The target was gamma-tubulin complex component 3 from Heterotremata, possibly a single domain of it. The site was a helical surface bearing several arginines and lysines, along with aromatic and other polar side chains.

Target sequence: MRQYLMLFNALWKDKRMEMILSDIWKEQAATSKLCRELPELGVVLHGVQLLTQEMVHLVHQMEYYMTFEVLECAWHDLMNLLKTAQSLDDVIAAHNHFLKRIVAGALLDAESKEVRTHLRTFYNLIQNLRALQERLSHTVSAEVNARKNALLEIKVRIIFFFLLLHY

The starting design, an 86-residue minibinder, faced this site with its second and fourth helices: PSPELRRVERQIRRVGTPGSTAEDRAQLQNAATQFAEDNPDESEDLLELLRAELERIEGDPAKRKGAEQLMDIIIDVEEIRAENAN

Structure prediction before any mutation:
Amino acid sequence: MRQYLMLFNALWKDKRMEMILSDIWKEQAATSKLCRELPELGVVLHGVQLLTQEMVHLVHQMEYYMTFEVLECAWHDLMNLLKTAQSLDDVIAAHNHFLKRIVAGALLDAESKEVRTHLRTFYNLIQNLRALQERLSHTVSAEVNARKNALLEIKVRIIFFFLLLHY
Amino acid sequence: PSPELRRVERQIRRVGTPGSTAEDRAQLQNAATQFAEDNPDESEDLLELLRAELERIEGDPAKRKGAEQLMDIIIDVEEIRAENAN
């Protein structure tokens, strides 16, 4: 049924965004260890971490809303209607009511178009955050490696200088 | 096909490579959803390009992130097209 496909796609997108944010958080943890040597980049990473935490909170609140405020409430109404059903027509009507309630509660109806557009914008921002975090992580890694290579070169030159003095 | 659709097609192909970056994938997400909103008449052509590229690359572990991105975009474009049909 089309309504079940609409619901599945909405739930899948929410889970997908949770997975992306989890990957971002893991990348942030790895990059944070490198930023101990780079305080100014550490400040930038901290700002991105705070934004990530806000997005994770919002995605989790949406998941909670979908599971408990939409699905469980609609299920309870369906079960109550089925308890009093006298005919096949009563069962069909109860099921159609259940679908209508899920579609409205999950913001999948025509009246919710503007809210869905804002939700798509939010999901696009999560994708942009992943790109930003990847760029930041590459920048941090490149700077740390450049500093390590420069320090190694200096250490080698110091050792060579001492060898020349003693030989 | 319009110049706008050709630009998005190039971005689709880039995301379909194993070397695509998160920026490439985010750029495609933004461009494809905007295109579908702005160009309802060509949104079916966009879906065909997205599905063709997904079919071409699915099953290749080196292209998994691109395939996941294409599936995400297809869901969003289908939603936009359904809203515009109403």

All structures and binding effects were computed, not measured. Each step changed the binder and was compared with the best design so far.

## Step 1: Glu68→Arg + Glu79→Lys

Both glutamates, on helix 4, formed salt bridges: Glu68 with target Arg16, and Glu79 with target Lys13, Arg116 and Arg120. The variant was predicted to bind far worse and could not be placed reliably. Positive charges facing a positive surface probably caused repulsion.

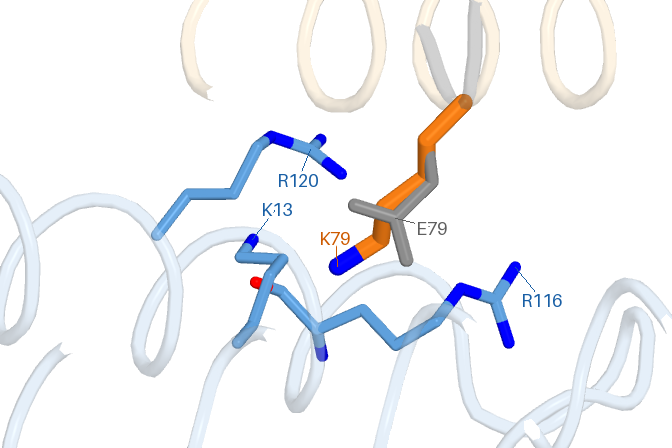
Glu79→Lys, overlaid on the earlier pose near Lys13, Arg116 and Arg120, with the old side chain gray, the new one orange and target residues blue. The close-ups each come from a single predicted structure, whose polar contacts are dashed; the text counts only contacts that most of the models share.

## Step 2: Met71→Arg

Met71, on helix 4, had no stable contact with the target. Predicted binding was essentially unchanged, so methionine stayed. Arginine found no partner either, which may explain the indifference.

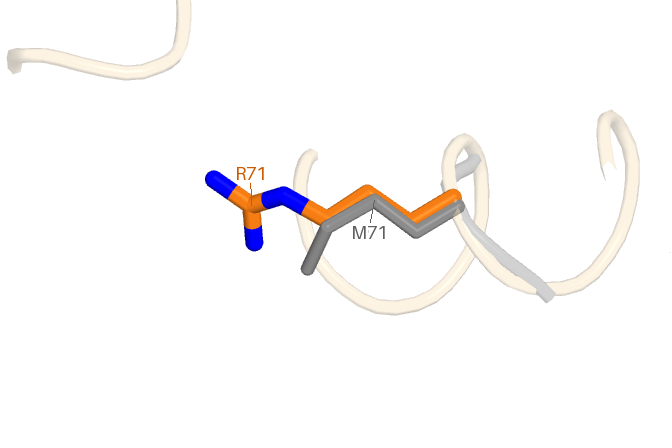
Met71→Arg, with no target residue near enough to draw.

## Step 3: Ala22→Met + Gln69→Leu

Ala22, on helix 2, nestled against target Arg130, Ala131 and Glu134, while Gln69 on helix 4 hydrogen-bonded to that arginine. The predicted effect was strongly negative, leaving no trustworthy pose. Methionine may have crowded a tight spot, or leucine may have cost a useful hydrogen bond.

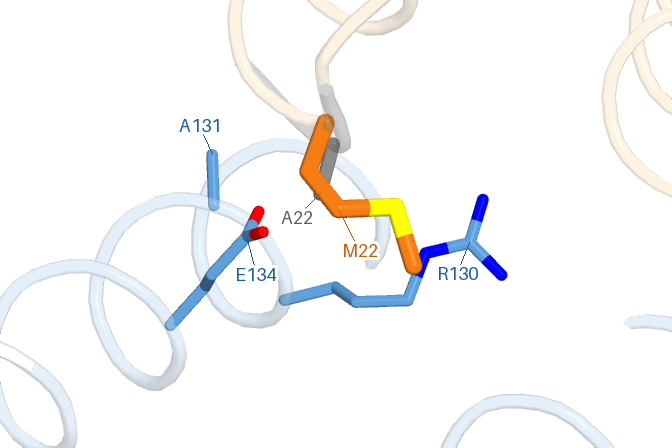
Ala22→Met beside target Arg130, Ala131 and Glu134.

## Step 4: Glu23→Arg

Glu23, on helix 2, formed a salt bridge with target Arg135. Reversing its charge had a neutral predicted effect and was not adopted. Arg23 sat near the like-charged Arg135, suggesting that the bridge had contributed little.

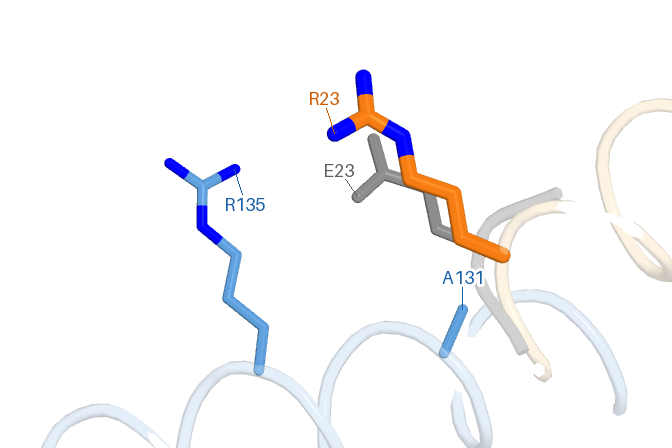
Glu23→Arg near target Ala131 and Arg135.

## Step 5: Ala26→Gln + Ile75→Trp

Ala26, on helix 2, grazed target Gln127, Asn128 and Ala131; Ile75, on helix 4, rested against target Asn9, Trp12 and Lys13. This pair was predicted to bind worse. Gln26 gained hydrogen bonds to target Asn124 and Asn128, but Trp75 missed Lys13, and binder Ala22 lost contacts. Either larger side chain could have disturbed the fit.

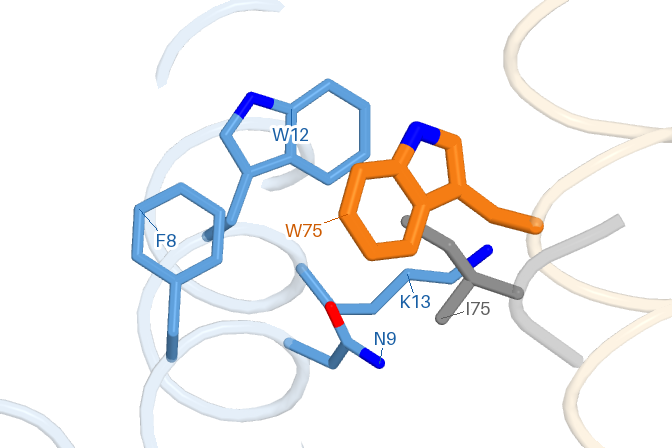
Ile75→Trp among target Phe8, Asn9, Trp12 and Lys13.

## Step 6: Glu68→Asp + Glu79→Leu

These were the glutamates that bridged to target Arg16 and to the target's Lys13, Arg116 and Arg120 cluster. Predicted binding was far worse, with no dependable placement. Leucine could not pair with the cluster's charges, a plausible cause, though aspartate's shorter reach may also have mattered.

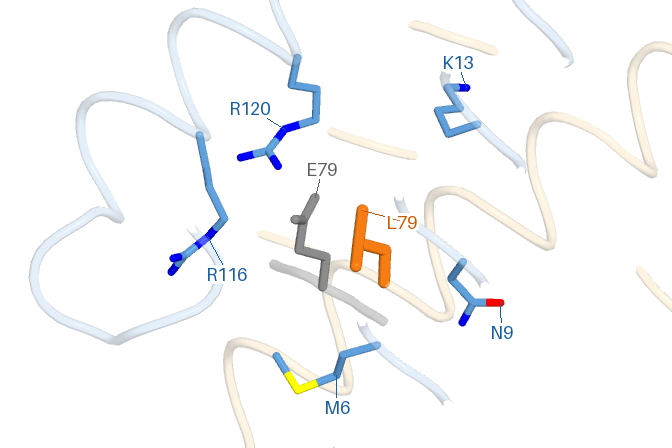
Glu79→Leu near target Met6, Asn9, Lys13, Arg116 and Arg120.

## Step 7: Glu68→Leu

Besides its salt bridge, Glu68 lay against the side chain of target Arg16. With leucine, the binder was predicted to bind better, and this became the best design so far. Leu68 kept that packing, and binder Met71 now touched target Trp12. A nonpolar group apparently suited arginine's hydrocarbon stem and the nearby ring better than a charge did.

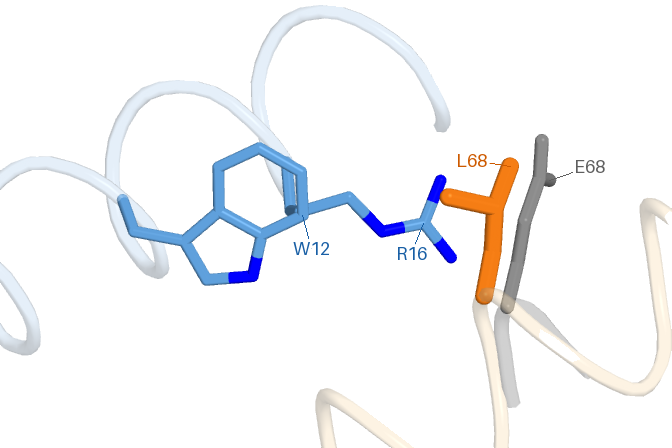
Glu68→Leu beside target Trp12 and Arg16.

## Step 8: Leu68→Val + Glu78→Met

Leu68 leaned on target Arg16, and Glu78, also on helix 4, only brushed target Asn9. Together the changes had a large negative predicted effect. Val68 still reached Arg16, Met78 had no lasting partner, and helix 2 lost contacts with target Arg130 and Arg135. Valine's smaller size and weaker helix preference may have contributed, but it was not tested alone.

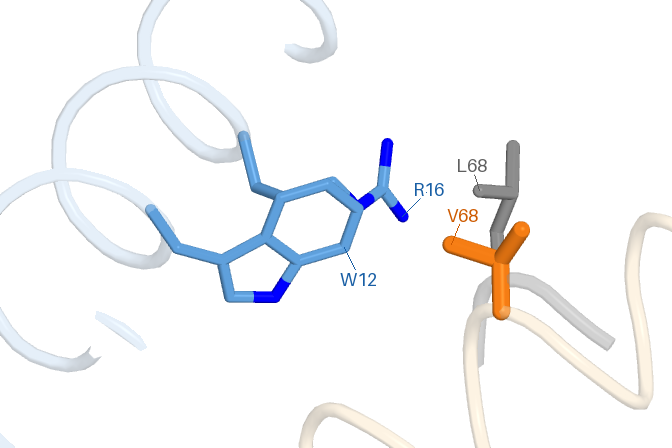
Leu68→Val beside target Trp12 and Arg16.

## Step 9: Gln29→Arg + Asp76→Asn

Gln29, on helix 2, hydrogen-bonded to target Asn124 and Gln127. Asp76, on helix 4, paired with target Lys13 and touched Arg120. The variant was predicted to bind much worse, and its position became uncertain. Both changes made the binder more positive, probably a poor match for this site.

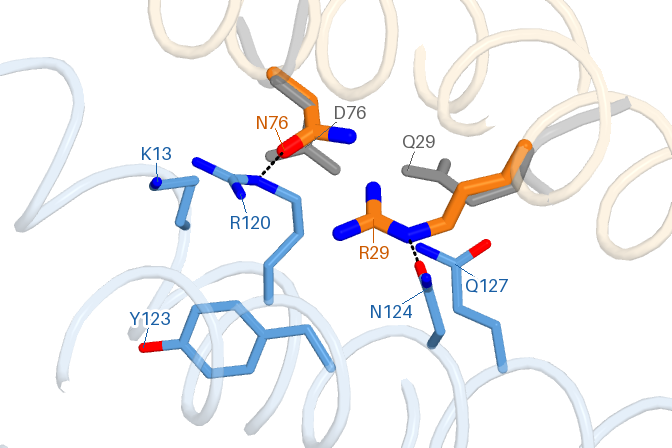
Gln29→Arg + Asp76→Asn with target Lys13, Arg120, Tyr123, Asn124 and Gln127.

## Step 10: Ile80→Lys + Glu83→Gln

Near the end of helix 4, Ile80 lay against target Arg120, while Glu83 bridged to target Arg116 and Arg120 and touched Lys113. The predicted effect was sharply negative, and no convincing complex emerged. Adding a lysine and removing an acid beside these basic residues likely weakened the attraction.

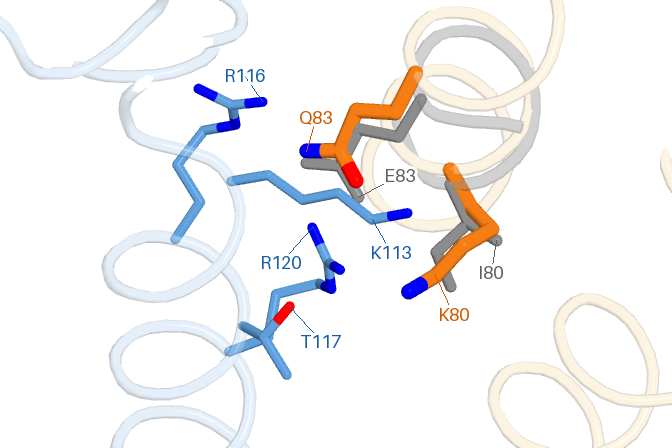
Ile80→Lys + Glu83→Gln, overlaid on the earlier pose near target Lys113, Arg116, Thr117 and Arg120.

## Step 11: Glu23→Trp

Glu23 still held its salt bridge to target Arg135. Tryptophan was predicted to bind about equally well and was not kept. Its ring merely skimmed target Ala131, Glu134 and Arg135, apparently finding no pocket to fill.

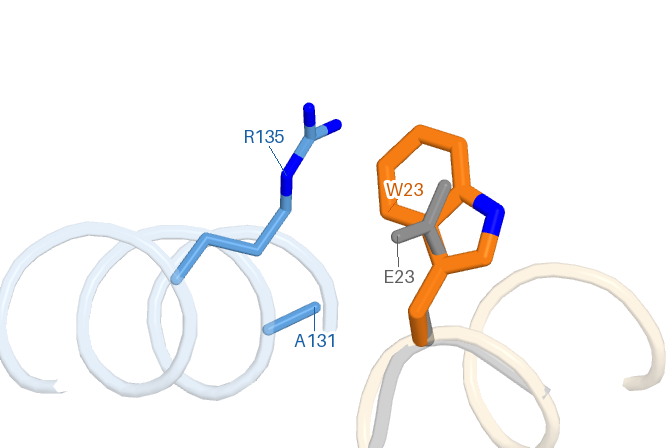
Glu23→Trp near target Ala131 and Arg135.

## Step 12: Glu79→Tyr

In the best design so far, Glu79 bridged to target Arg116 and Arg120. Replacing it had a negative predicted effect. Tyr79 hydrogen-bonded to the backbone of target Met6, but the bridges vanished, as did binder Ile80's contact with Arg120. The new bond seemed a poor trade for charge pairing.

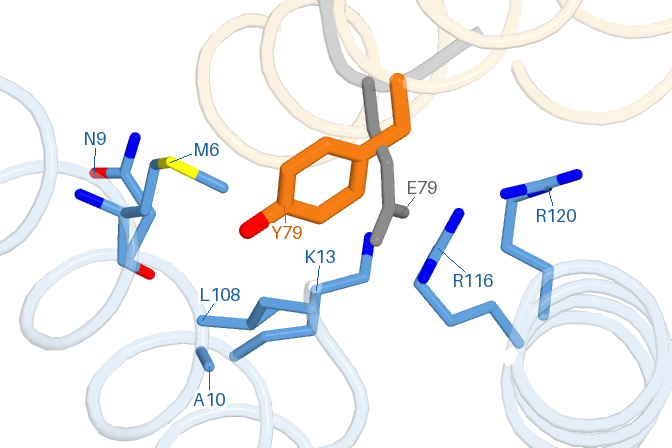
Glu79→Tyr with nearby target residues, including Met6, Lys13, Arg116 and Arg120.

## Step 13: Glu23→Met + Glu78→Ser

Glu23 paired with target Arg135, and Glu78 lightly touched target Asn9. Predicted binding hardly moved, so both glutamates stayed. Met23 made only glancing contact and Ser78 none that persisted, consistent with both positions being peripheral.

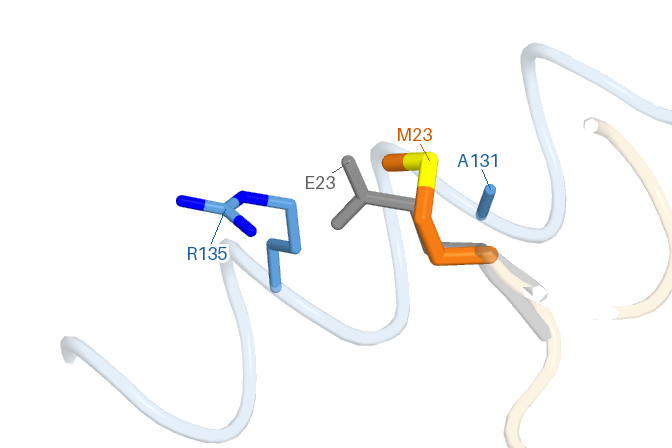
Glu23→Met near target Ala131 and Arg135.

## Step 14: Ile73→Leu + Glu83→Asp

Ile73, on helix 4, had no regular target partner, whereas Glu83 bridged to target Arg116 and Arg120. The variant was predicted to bind far better and became the best design so far. Asp83 preserved those bridges, and Leu73 remained off the interface. Elsewhere, binder Ala26 settled against target Gln127, Gln29 against target Tyr123, and Asp72 hydrogen-bonded to target Trp12. Leucine may have adjusted the binder's helix packing, though this step could not separate the two changes.

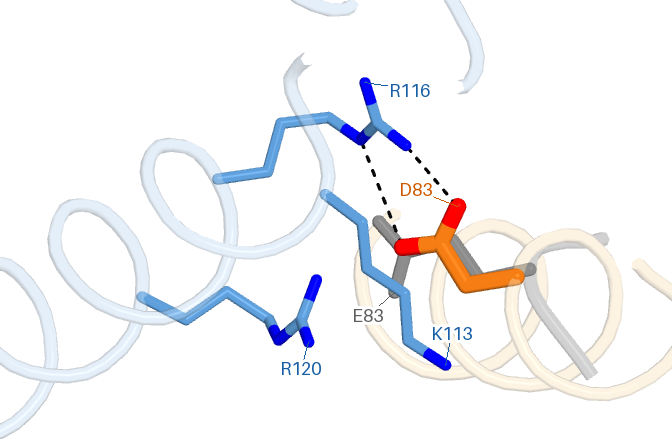
Glu83→Asp with target Lys113, Arg116 and Arg120.

## Step 15: Ile75→Val

Ile75 spanned target Asn9, Trp12 and Lys13. Trimming one methyl group had a strongly negative predicted effect. Val75 reached only Asn9, and binder Ala26, Gln29 and Leu68 also lost packing. Isoleucine's close fit probably helped seat both helices.

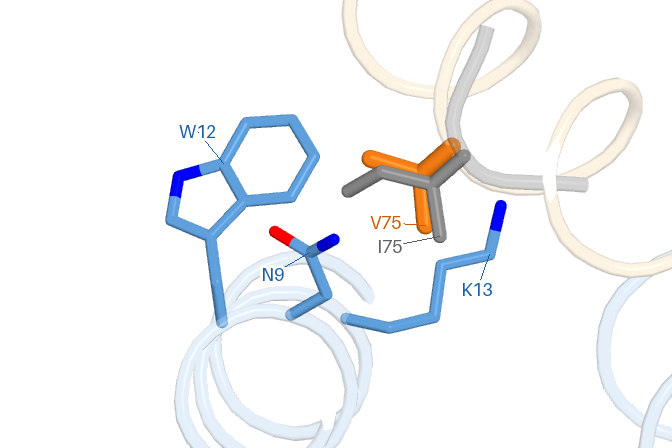
Ile75→Val with target Asn9, Trp12 and Lys13.

## Step 16: Gln29→His + Asp72→Ser

Gln29 touched target Tyr123 and hydrogen-bonded to Asn124. Asp72, on helix 4, bridged to target Arg16 and hydrogen-bonded to Trp12 and Tyr123. The pair was predicted to bind worse. His29 simply rested on target Gln127 and Ser72 on target Trp12, so lost polar bonds at either position could account for it.

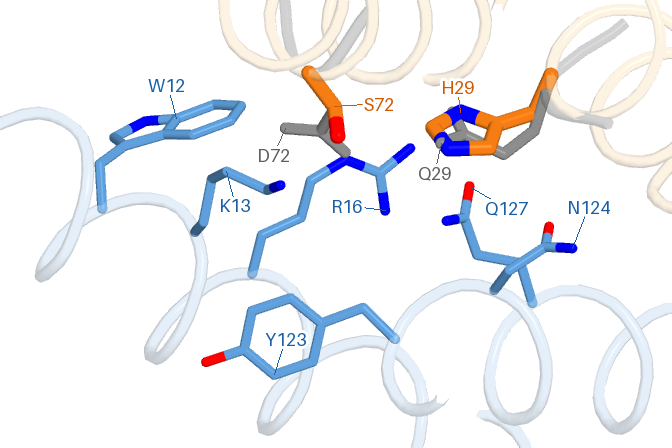
Gln29→His + Asp72→Ser with target Trp12, Lys13, Arg16, Tyr123, Asn124 and Gln127.

## Step 17: Gln29→Leu

Here Gln29, the partner of target Tyr123 and Asn124, was changed alone. The predicted effect was negative. Leu29 lay against target Asn124 and Gln127 but could not hydrogen-bond, and binder Asp72 lost its bond to target Trp12. This polar patch seemed to prefer glutamine's amide.

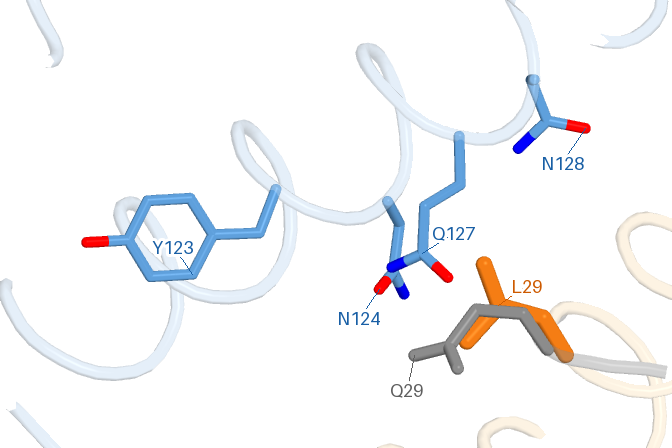
Gln29→Leu with target Tyr123, Asn124, Gln127 and Asn128.

## Step 18: Met71→Arg + Asp83→Glu

Met71 now rested on target Trp12, and Asp83 bridged to target Arg116 and Arg120. The variant was predicted to bind better and was carried forward. Arg71 had no stable target contact, Glu83 kept the bridges, and binder Glu79 regained one to Arg116. That recovery may have helped, but neither change could be credited alone. Glutamate's return did suggest that Leu73, rather than Asp83, had driven the gain in step 14.

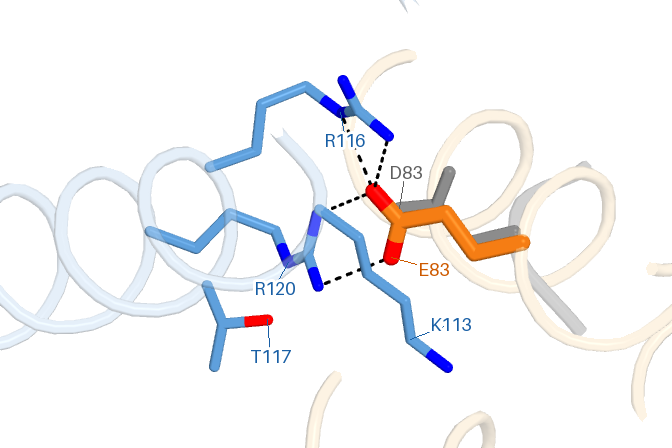
Asp83→Glu with target Lys113, Arg116, Thr117 and Arg120.

## What the predictions favored

The best design overall carried Glu68→Leu + Met71→Arg + Ile73→Leu and was predicted to bind far better than the start, with a confidently modelled interface.

Final sequence: PSPELRRVERQIRRVGTPGSTAEDRAQLQNAATQFAEDNPDESEDLLELLRAELERIEGDPAKRKGALQLRDLIIDVEEIRAENAN

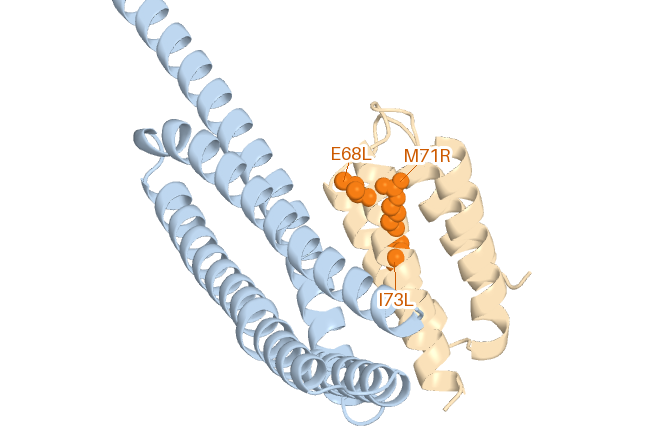
The final complex, with the target pale blue, the binder pale orange and side chains differing from the start as orange spheres.

On helix 4, the predictions favored acids at binder positions 72, 76, 79 and 83, facing target Lys13, Arg16, Arg116 and Arg120; only Glu79 was tested alone. Beside them, they favored closely fitting nonpolar side chains, Leu68 and Ile75, against target Trp12 and its neighbors. Leu73 seemed to help indirectly.

On helix 2, they favored hydrogen-bonding Gln29 opposite target Tyr123 and Asn124 and, less certainly, small alanines at 22 and 26. Position 23 accepted varied side chains without predicted gain. The modelled results argued against neutralizing or reversing the acids facing the basic cluster, resizing Ile75, or giving up Gln29's amide.